User: The target is an IPT/TIG domain-containing protein: MQRYFGLILALLILGGCGSTADPLSSPPSVAIQSSPVIKRVSPTSGSTGETITIFGFGFSSEAAVNVITVGGTATTAQTYALVDPPTNGEVESLTFNVPSGASTGASGIFVTVFELTSNADIQFTVNP

The starting minibinder is: QPPPPIGSPAYRRQQRRNDREHVVIYQRLLAELNASGDTSPEAERLRRLYREFIEKTRALLRQ

Computed backbone of the complex, before any changes:
Amino acid sequence: MQRYFGLILALLILGGCGSTADPLSSPPSVAIQSSPVIKRVSPTSGSTGETITIFGFGFSSEAAVNVITVGGTATTAQTYALVDPPTNGEVESLTFNVPSGASTGASGIFVTVFELTSNADIQFTVNP
Amino acid sequence: QPPPPIGSPAYRRQQRRNDREHVVIYQRLLAELNASGDTSPEAERLRRLYREFIEKTRALLRQ
């Protein structure tokens, strides 16, 4: 499990665990590198109804296409915007309202754009 | 508006439109960054990110 967390960084580079010993043989047929990527969430906690901003890249410019899963509950983004100036891979932003069905506590937040799902290593805490 | 059913023709049309719009957006961002003349390490990371995203999104559009 701890090696699994260390390989999240490798996922951003080669999309996997340290099993990249044979990187030139045959990459996955699915080009996951066009997948949405979450770099940061702000604020890092919130209650039902609060507006949260996600920063990253590879989102959809049509806000409602972006499905955010938070606390085990899916919701669509309310707004889409370009980050100005972009930094640290924070090129695009989405806002969403914490959905009423979200389980309290800390969990990985992720975004699905069509059939592509983001990293889930960014934590968000749903407050009671 | 609810998204069309996954795998439907409307779903695929929306997906392709989204991908085309994203290529245009990222091409513009790359052009602006190049025009700025910024050679900082952050700018170079952004150029790589923009180019990689454009390349991969174009590959999806060819499918």
């Amino acid at each position: 499990m701890q090696r699994y967390f260390g390989l999240i960084l490798a996922l951003l580079i080669l999309g996997g665990c340290g099993s990249t010993a044979d990187p030139l043989s045959s990459p996955p047929s699915v080009a996951i590198q066009s997948s949405p990527v979450i770099k940061r969430v702000s604020p890092t906690s919130g209650s039902t109804g609060e507006t949260i901003t996600i920063f990253g890249f590879g989102f959809s410019s049509e806000a409602a296409v972006n499905v955010i899963t938070v606390g085990g509950t899916a919701t669509t983004a309310q707004t889409y915007a370009l980050v100005d100036p972009p930094t640290n891979g924070e090129v695009e932003s989405l806002t969403f309202n914490v959905p009423s069905g979200a389980s309290t506590g800390a969990s990985g937040i992720f975004v699905t754009v069509f059939e592509l799902t983001s990293n889930a290593d960014i934590q968000f805490t749903v407050n009671p | 508006q609810p998204p069309p059913p996954i795998g439907s023709p409307a779903y695929r049309r929306q997906q392709r439109r989204n991908d085309r719009e994203h290529v245009v957006i990222y091409q513009r961002l790359l052009a602006e960054l190049n025009a700025s003349g910024d050679t900082s390490p952050e700018a170079e990371r952004l150029r790589r990110l923009y180019r990689e995203f454009i390349e991969k999104t174009r590959a999806l559009l060819r499918q």

Where does it sit?

Model: Its two helices lie across a site made mostly of target loops. The first runs past the target's Phe114, Ser60, Glu92 and Leu82, and the second meets the target's Pro86, Val91, Phe57 and Gln33. All structures and binding effects here are computed, not measured.

User: I'm thinking about Q14A for the binder. Worth it?

Model: Probably, yes. A gain in binding is predicted. Gln14, in the first helix, rests against the target's Phe114, and alanine keeps that contact. Its small, helix-favoring side chain may do the same job with less flexibility to lose. This variant becomes the running best.

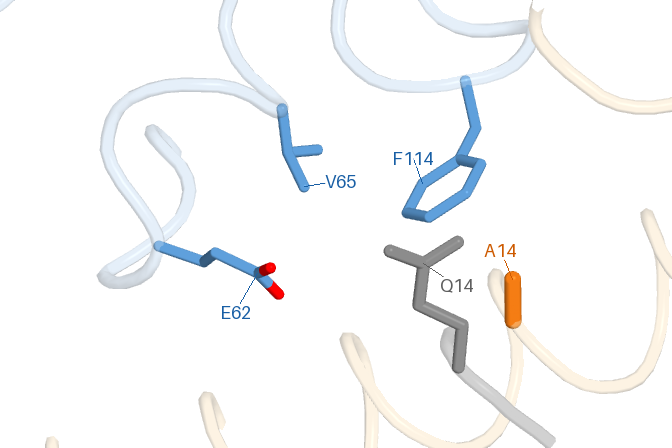
Q14A beside target Glu62, Val65 and Phe114, with the old side chain gray, the new one orange and target residues blue. Only one of the repeated predictions is pictured each time, with dashes for its possible hydrogen bonds; the description keeps to bonds found in a majority of the models.

User: What happens to binding if we go with Y11A?

Model: It is predicted to weaken. Tyr11, in the first helix, lies against the target's Phe114 and Glu115 and hydrogen bonds to their backbone. Alanine only grazes Phe114, probably lacking the reach to hold this loop. Tyr11 stays.

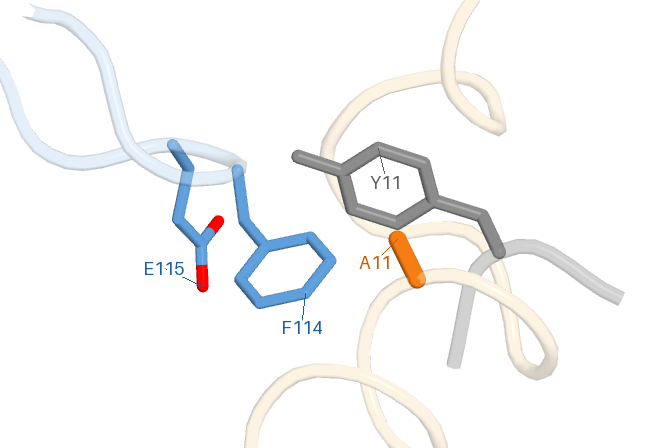
Y11A beside target Phe114 and Glu115.

User: Do G7R and N18E together undermine what the running best does well?

Model: Yes, predicted binding falls. The binder's loop residue Gly7 has no lasting target contact, while its Asn18 hydrogen bonds to the target's Ser60 and touches Phe114. The variant cannot be placed reliably, so its contacts are unknown. Losing that bond is a plausible cause, but the swaps are not separated, and both are dropped.

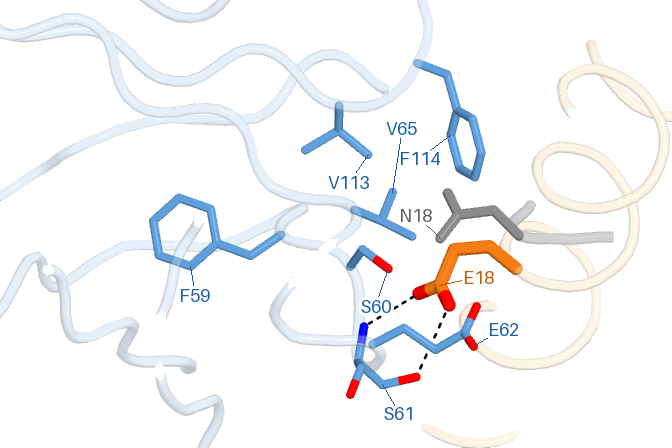
N18E near target Ser60, Glu62 and Phe114.

User: If the L29N variant were made, would it lose grip on the target?

Model: Yes, its grip is expected to loosen greatly. Leu29, in the first helix, makes a hydrophobic contact with the target's Leu82. With asparagine, no dependable binding arrangement emerges. A short polar side chain may suit this greasy spot poorly, and Leu29 stays.

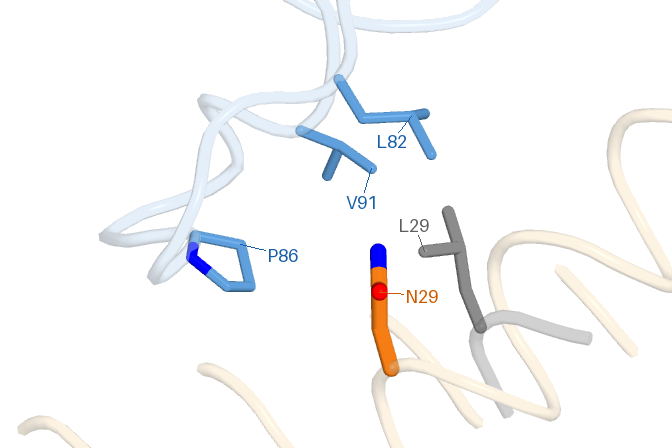
L29N near target Leu82, Pro86 and Val91.

User: Does the I6A variant lose affinity?

Model: No, predicted affinity is about the same. Neither isoleucine nor alanine holds a steady target contact from this binder loop, which may be why trimming it matters little. The running best keeps Ile6.

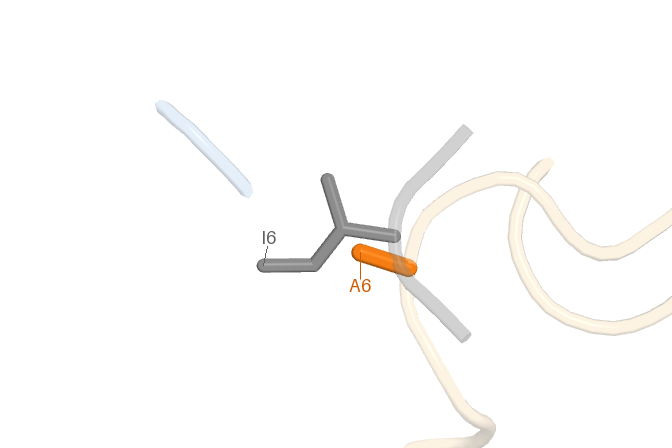
I6A, with the old binder laid onto the new pose and no target residue near enough to draw.

User: How about L29K with R48V? Worth it?

Model: Probably not; binding is predicted to fall sharply. The binder's Leu29 leans on the target's Leu82, whereas Arg48, in the second helix, has no regular target partner. The variant's placement is too uncertain to read. Putting a charge at a hydrophobic contact would fit the L29N result, though R48V may contribute. Neither is kept.

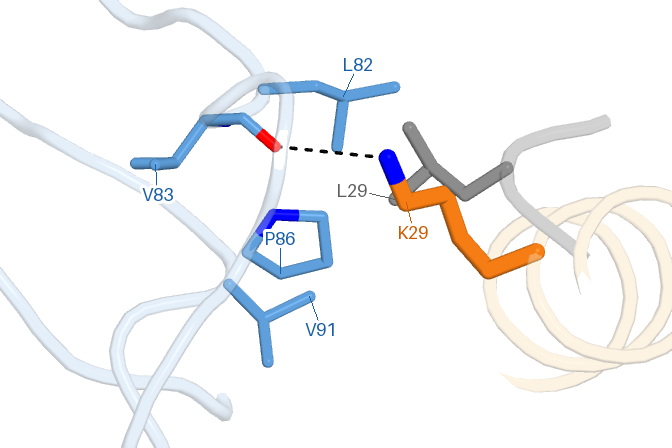
L29K near target Leu82, Val83, Pro86 and Val91.

User: What happens to binding with I25R?

Model: It improves in the prediction. Ile25, in the first helix, only brushes the target's Ser61, Tyr80 and Leu82. Arginine forms a salt bridge with the target's Glu92 and hydrogen bonds to its Tyr80 and Phe59 backbone. Its length and positive charge seem to engage polar groups that isoleucine cannot, outweighing lost packing between the binder's His22 and the target's Phe59. The running best now carries Q14A and I25R.

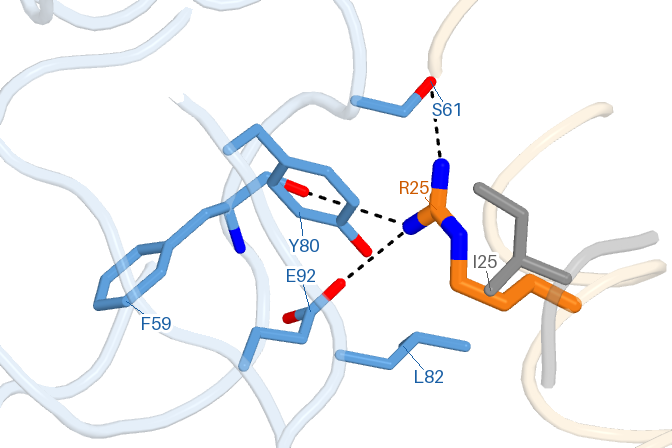
I25R among target Phe59, Ser61, Tyr80, Leu82 and Glu92.

User: Does A14N with R25I undermine the running best?

Model: Yes, modelled binding suffers badly. The binder's Asn14 still meets the target's Phe114, but restoring Ile25 removes the arginine's salt bridge and hydrogen bonds. The binder shifts, and its Phe53 leaves the target's Phe57. Given the I25R result, losing arginine probably explains part of the drop, while the share of A14N is unknown. Both are discarded.

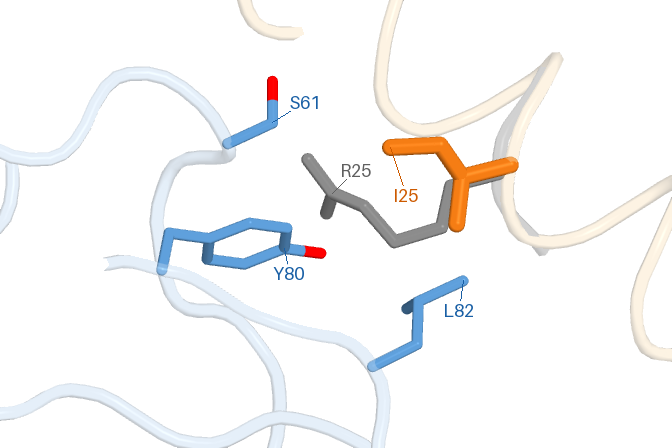
R25I near target Ser61, Tyr80 and Leu82, with the old binder laid onto the new pose.

User: Would an L49I variant lose grip?

Model: No, its computed grip stays about the same. Either side chain reaches from the second helix to the target's Phe57, suggesting that this hydrophobic contact tolerates different branching. Leu49 remains.

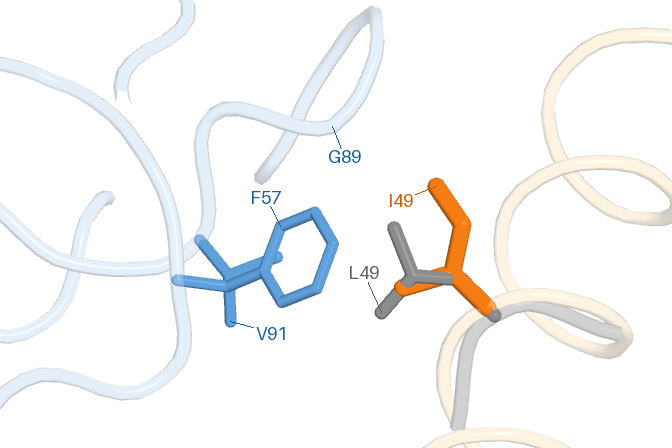
L49I near target Phe57, Gly89 and Val91.

User: Does a variant with P3I and K56Q lose affinity?

Model: No, it gains predicted affinity. In the binder's opening loop, Pro3 has no stable target contact, while isoleucine lightly touches the target's Val65 and Phe114. In the second helix, Gln56 sits against the target's Gln33 as lysine does. Extra hydrophobic contact or the removed charge could help, but neither swap can be credited alone. Both join the running best.

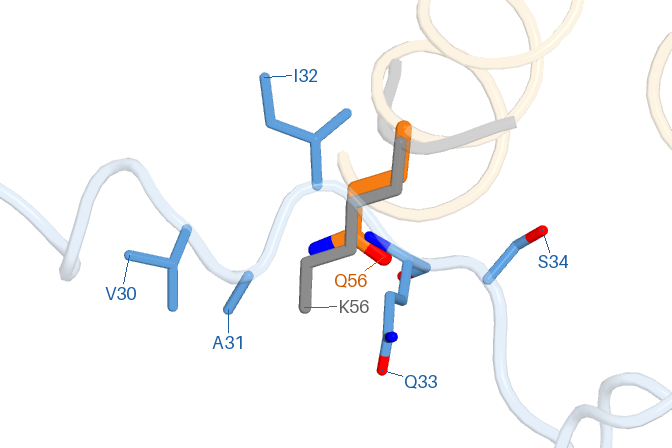
K56Q near target Ile32, Gln33 and Ser34.

User: I'm considering Q56Y. Is it worthwhile?

Model: Not for binding; no real change is expected. Where the binder's Gln56 meets the target's Gln33, tyrosine spreads along target Ile32 through Ser35 and hydrogen bonds to the Ser35 backbone. Other contacts appear too, although the binder's Phe53 leaves the target's Ser34. The broader contact brings no predicted benefit, for reasons that are unclear. Gln56 stays.

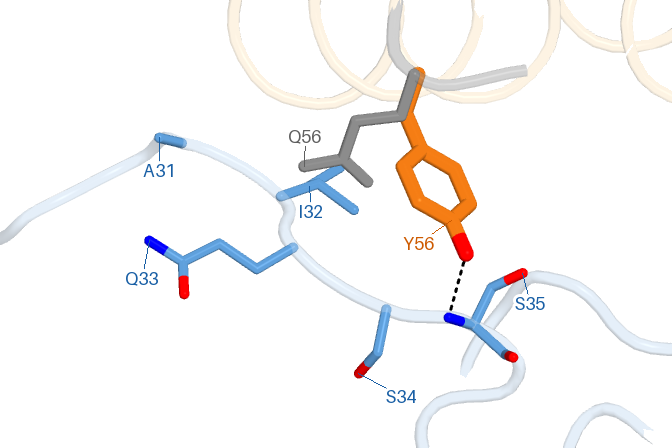
Q56Y beside target Ile32, Gln33, Ser34 and Ser35.

User: What happens if we combine A14M and L29I?

Model: Predicted binding gets much weaker. The binder's Met14 keeps alanine's contact with the target's Phe114, and its Ile29 presses on target Val91, which Leu29 only skims in the running best. However, the binder shifts, and its Arg25 loses hydrogen bonds to the target's Ser61 and Phe59 backbone. Added bulk or altered branching may push the first helix out of position. Neither swap is carried forward.

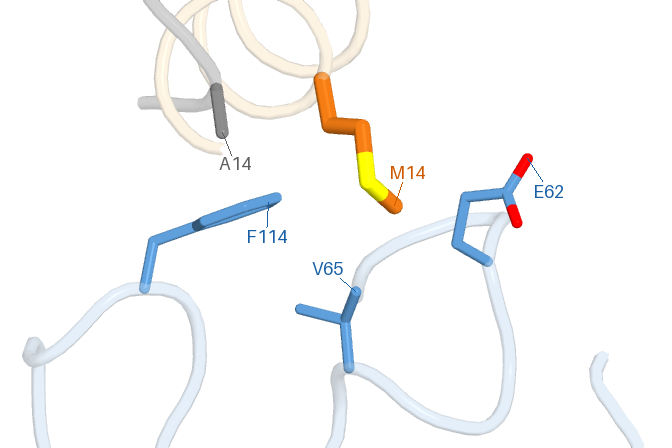
A14M near target Glu62, Val65 and Phe114.

User: Do L46A and L60F undermine what already works?

Model: Yes, a large loss of binding is predicted. Both sit in the second helix. Shortening Leu46 removes its contact with the target's Pro86. The binder's Leu60 grazes target Ile32 and Ser34, whereas phenylalanine settles against target Ala31 and Gln33. New hydrogen bonds form there, but the binder's Arg25 loses its bond to target Ser61, and its Gln56 leaves target Gln33. Either uncovering Pro86 or accommodating the ring could be responsible, so both leucines stay.

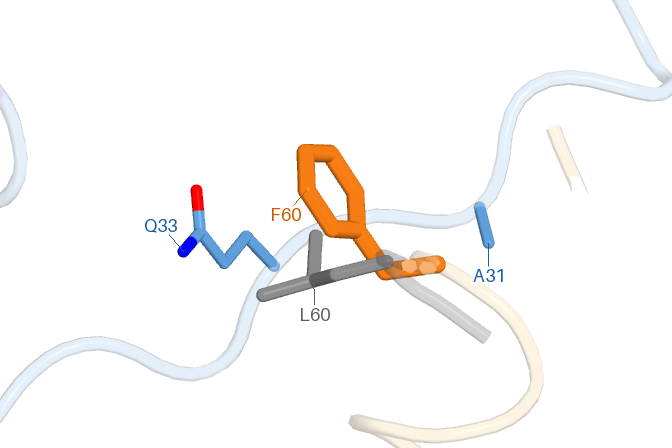
L60F near target Ala31 and Gln33, with the old binder laid onto the new pose.

User: If Y50F were made, would the binder lose grip?

Model: Yes, its grip is predicted to loosen. This second-helix swap removes only a hydroxyl, and both rings lie against the target's Val91. The contacts do not explain the loss. Tyr50 is retained.

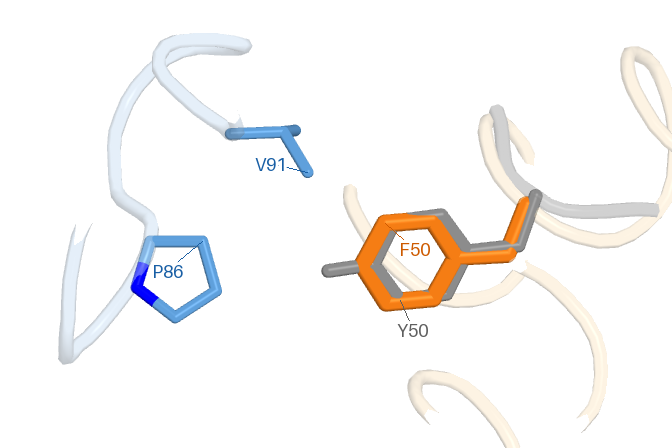
Y50F beside target Pro86 and Val91.

User: Does the N18F variant lose affinity?

Model: Yes, a great deal of predicted affinity is lost. The binder's Asn18 hydrogen bonds to the target's Ser60. Phenylalanine touches target Ser60, Val113 and Phe114 but cannot form that bond, and the binder's Gln56 also parts from target Gln33. The spot seems to favor a compact, neutral polar side chain, which also fits the variant containing N18E. Asn18 stays.

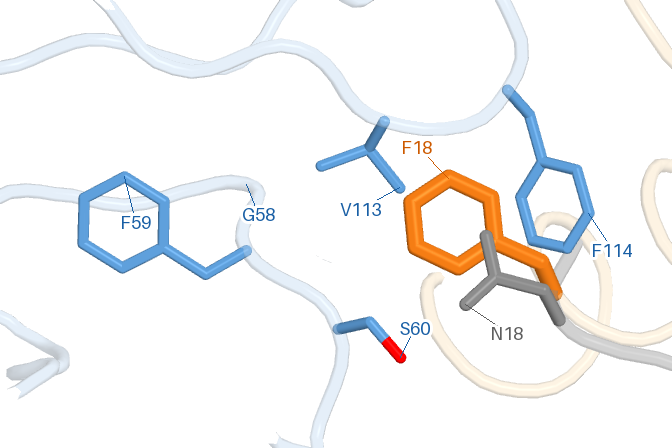
N18F near target Ser60, Val113 and Phe114.

User: I'm thinking about I6K with H22S. Worth it?

Model: Probably, yes. Stronger binding is predicted. The binder's Ile6 just reaches the target's Glu115, while lysine lies against it, bringing positive charge near an acidic residue. In the first helix, His22 contacts target Gly58 and hydrogen bonds to the Phe59 backbone, whereas serine merely brushes Phe59.

Elsewhere, the binder's Glu21 replaces its Arg25 in bonding to target Ser61, its Leu29 regains target Leu82, and its Phe53 loses target Phe57. The charge may help, or the smaller serine may let the helix settle, but these effects are not separated. Both swaps are kept.

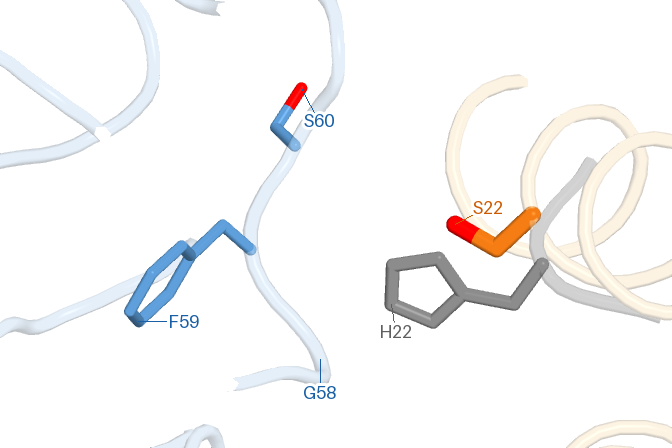
H22S beside target Gly58, Phe59 and Ser60.

User: Which design is best overall?

Model: The one carrying P3I, I6K, Q14A, H22S, I25R and K56Q: QPIPPKGSPAYRRAQRRNDRESVVRYQRLLAELNASGDTSPEAERLRRLYREFIEQTRALLRQ

It is predicted to bind far better than the start, with a confidently modelled interface.

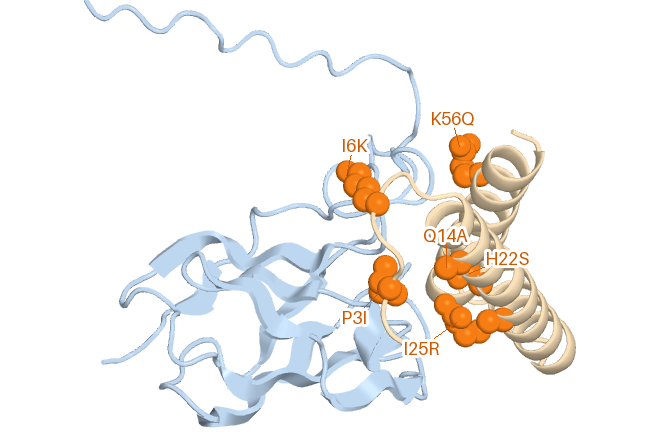
The final complex, with the target pale blue, the binder pale orange and side chains that differ from the start as orange spheres.

User: What does this target want from a binder?

Model: The predictions favor a polar center flanked by hydrophobic contacts. At the center, the binder's long, positive Arg25 reaches target Glu92, Tyr80 and the Phe59 backbone, while its compact Asn18 bonds to target Ser60. The binder's Tyr26 also bonds to target Glu92 and Gly58, though no swap tests it.

On one flank, they favor the binder's aromatic Tyr11 and small Ala14 against target Phe114. On the other, they favor binder Leu29 at target Leu82, binder Tyr50 at target Val91, and leucine or isoleucine at binder position 49 against target Phe57. Support for the binder's Ile3, Lys6, Ser22, Leu46 and Gln56 comes from paired swaps, so it is less certain.

The predictions argue against trimming the binder's Tyr11, making position 29 polar, or putting phenylalanine at 18 or 50. They also give little reason to add bulk merely for more contact, especially where it costs the central hydrogen bonds.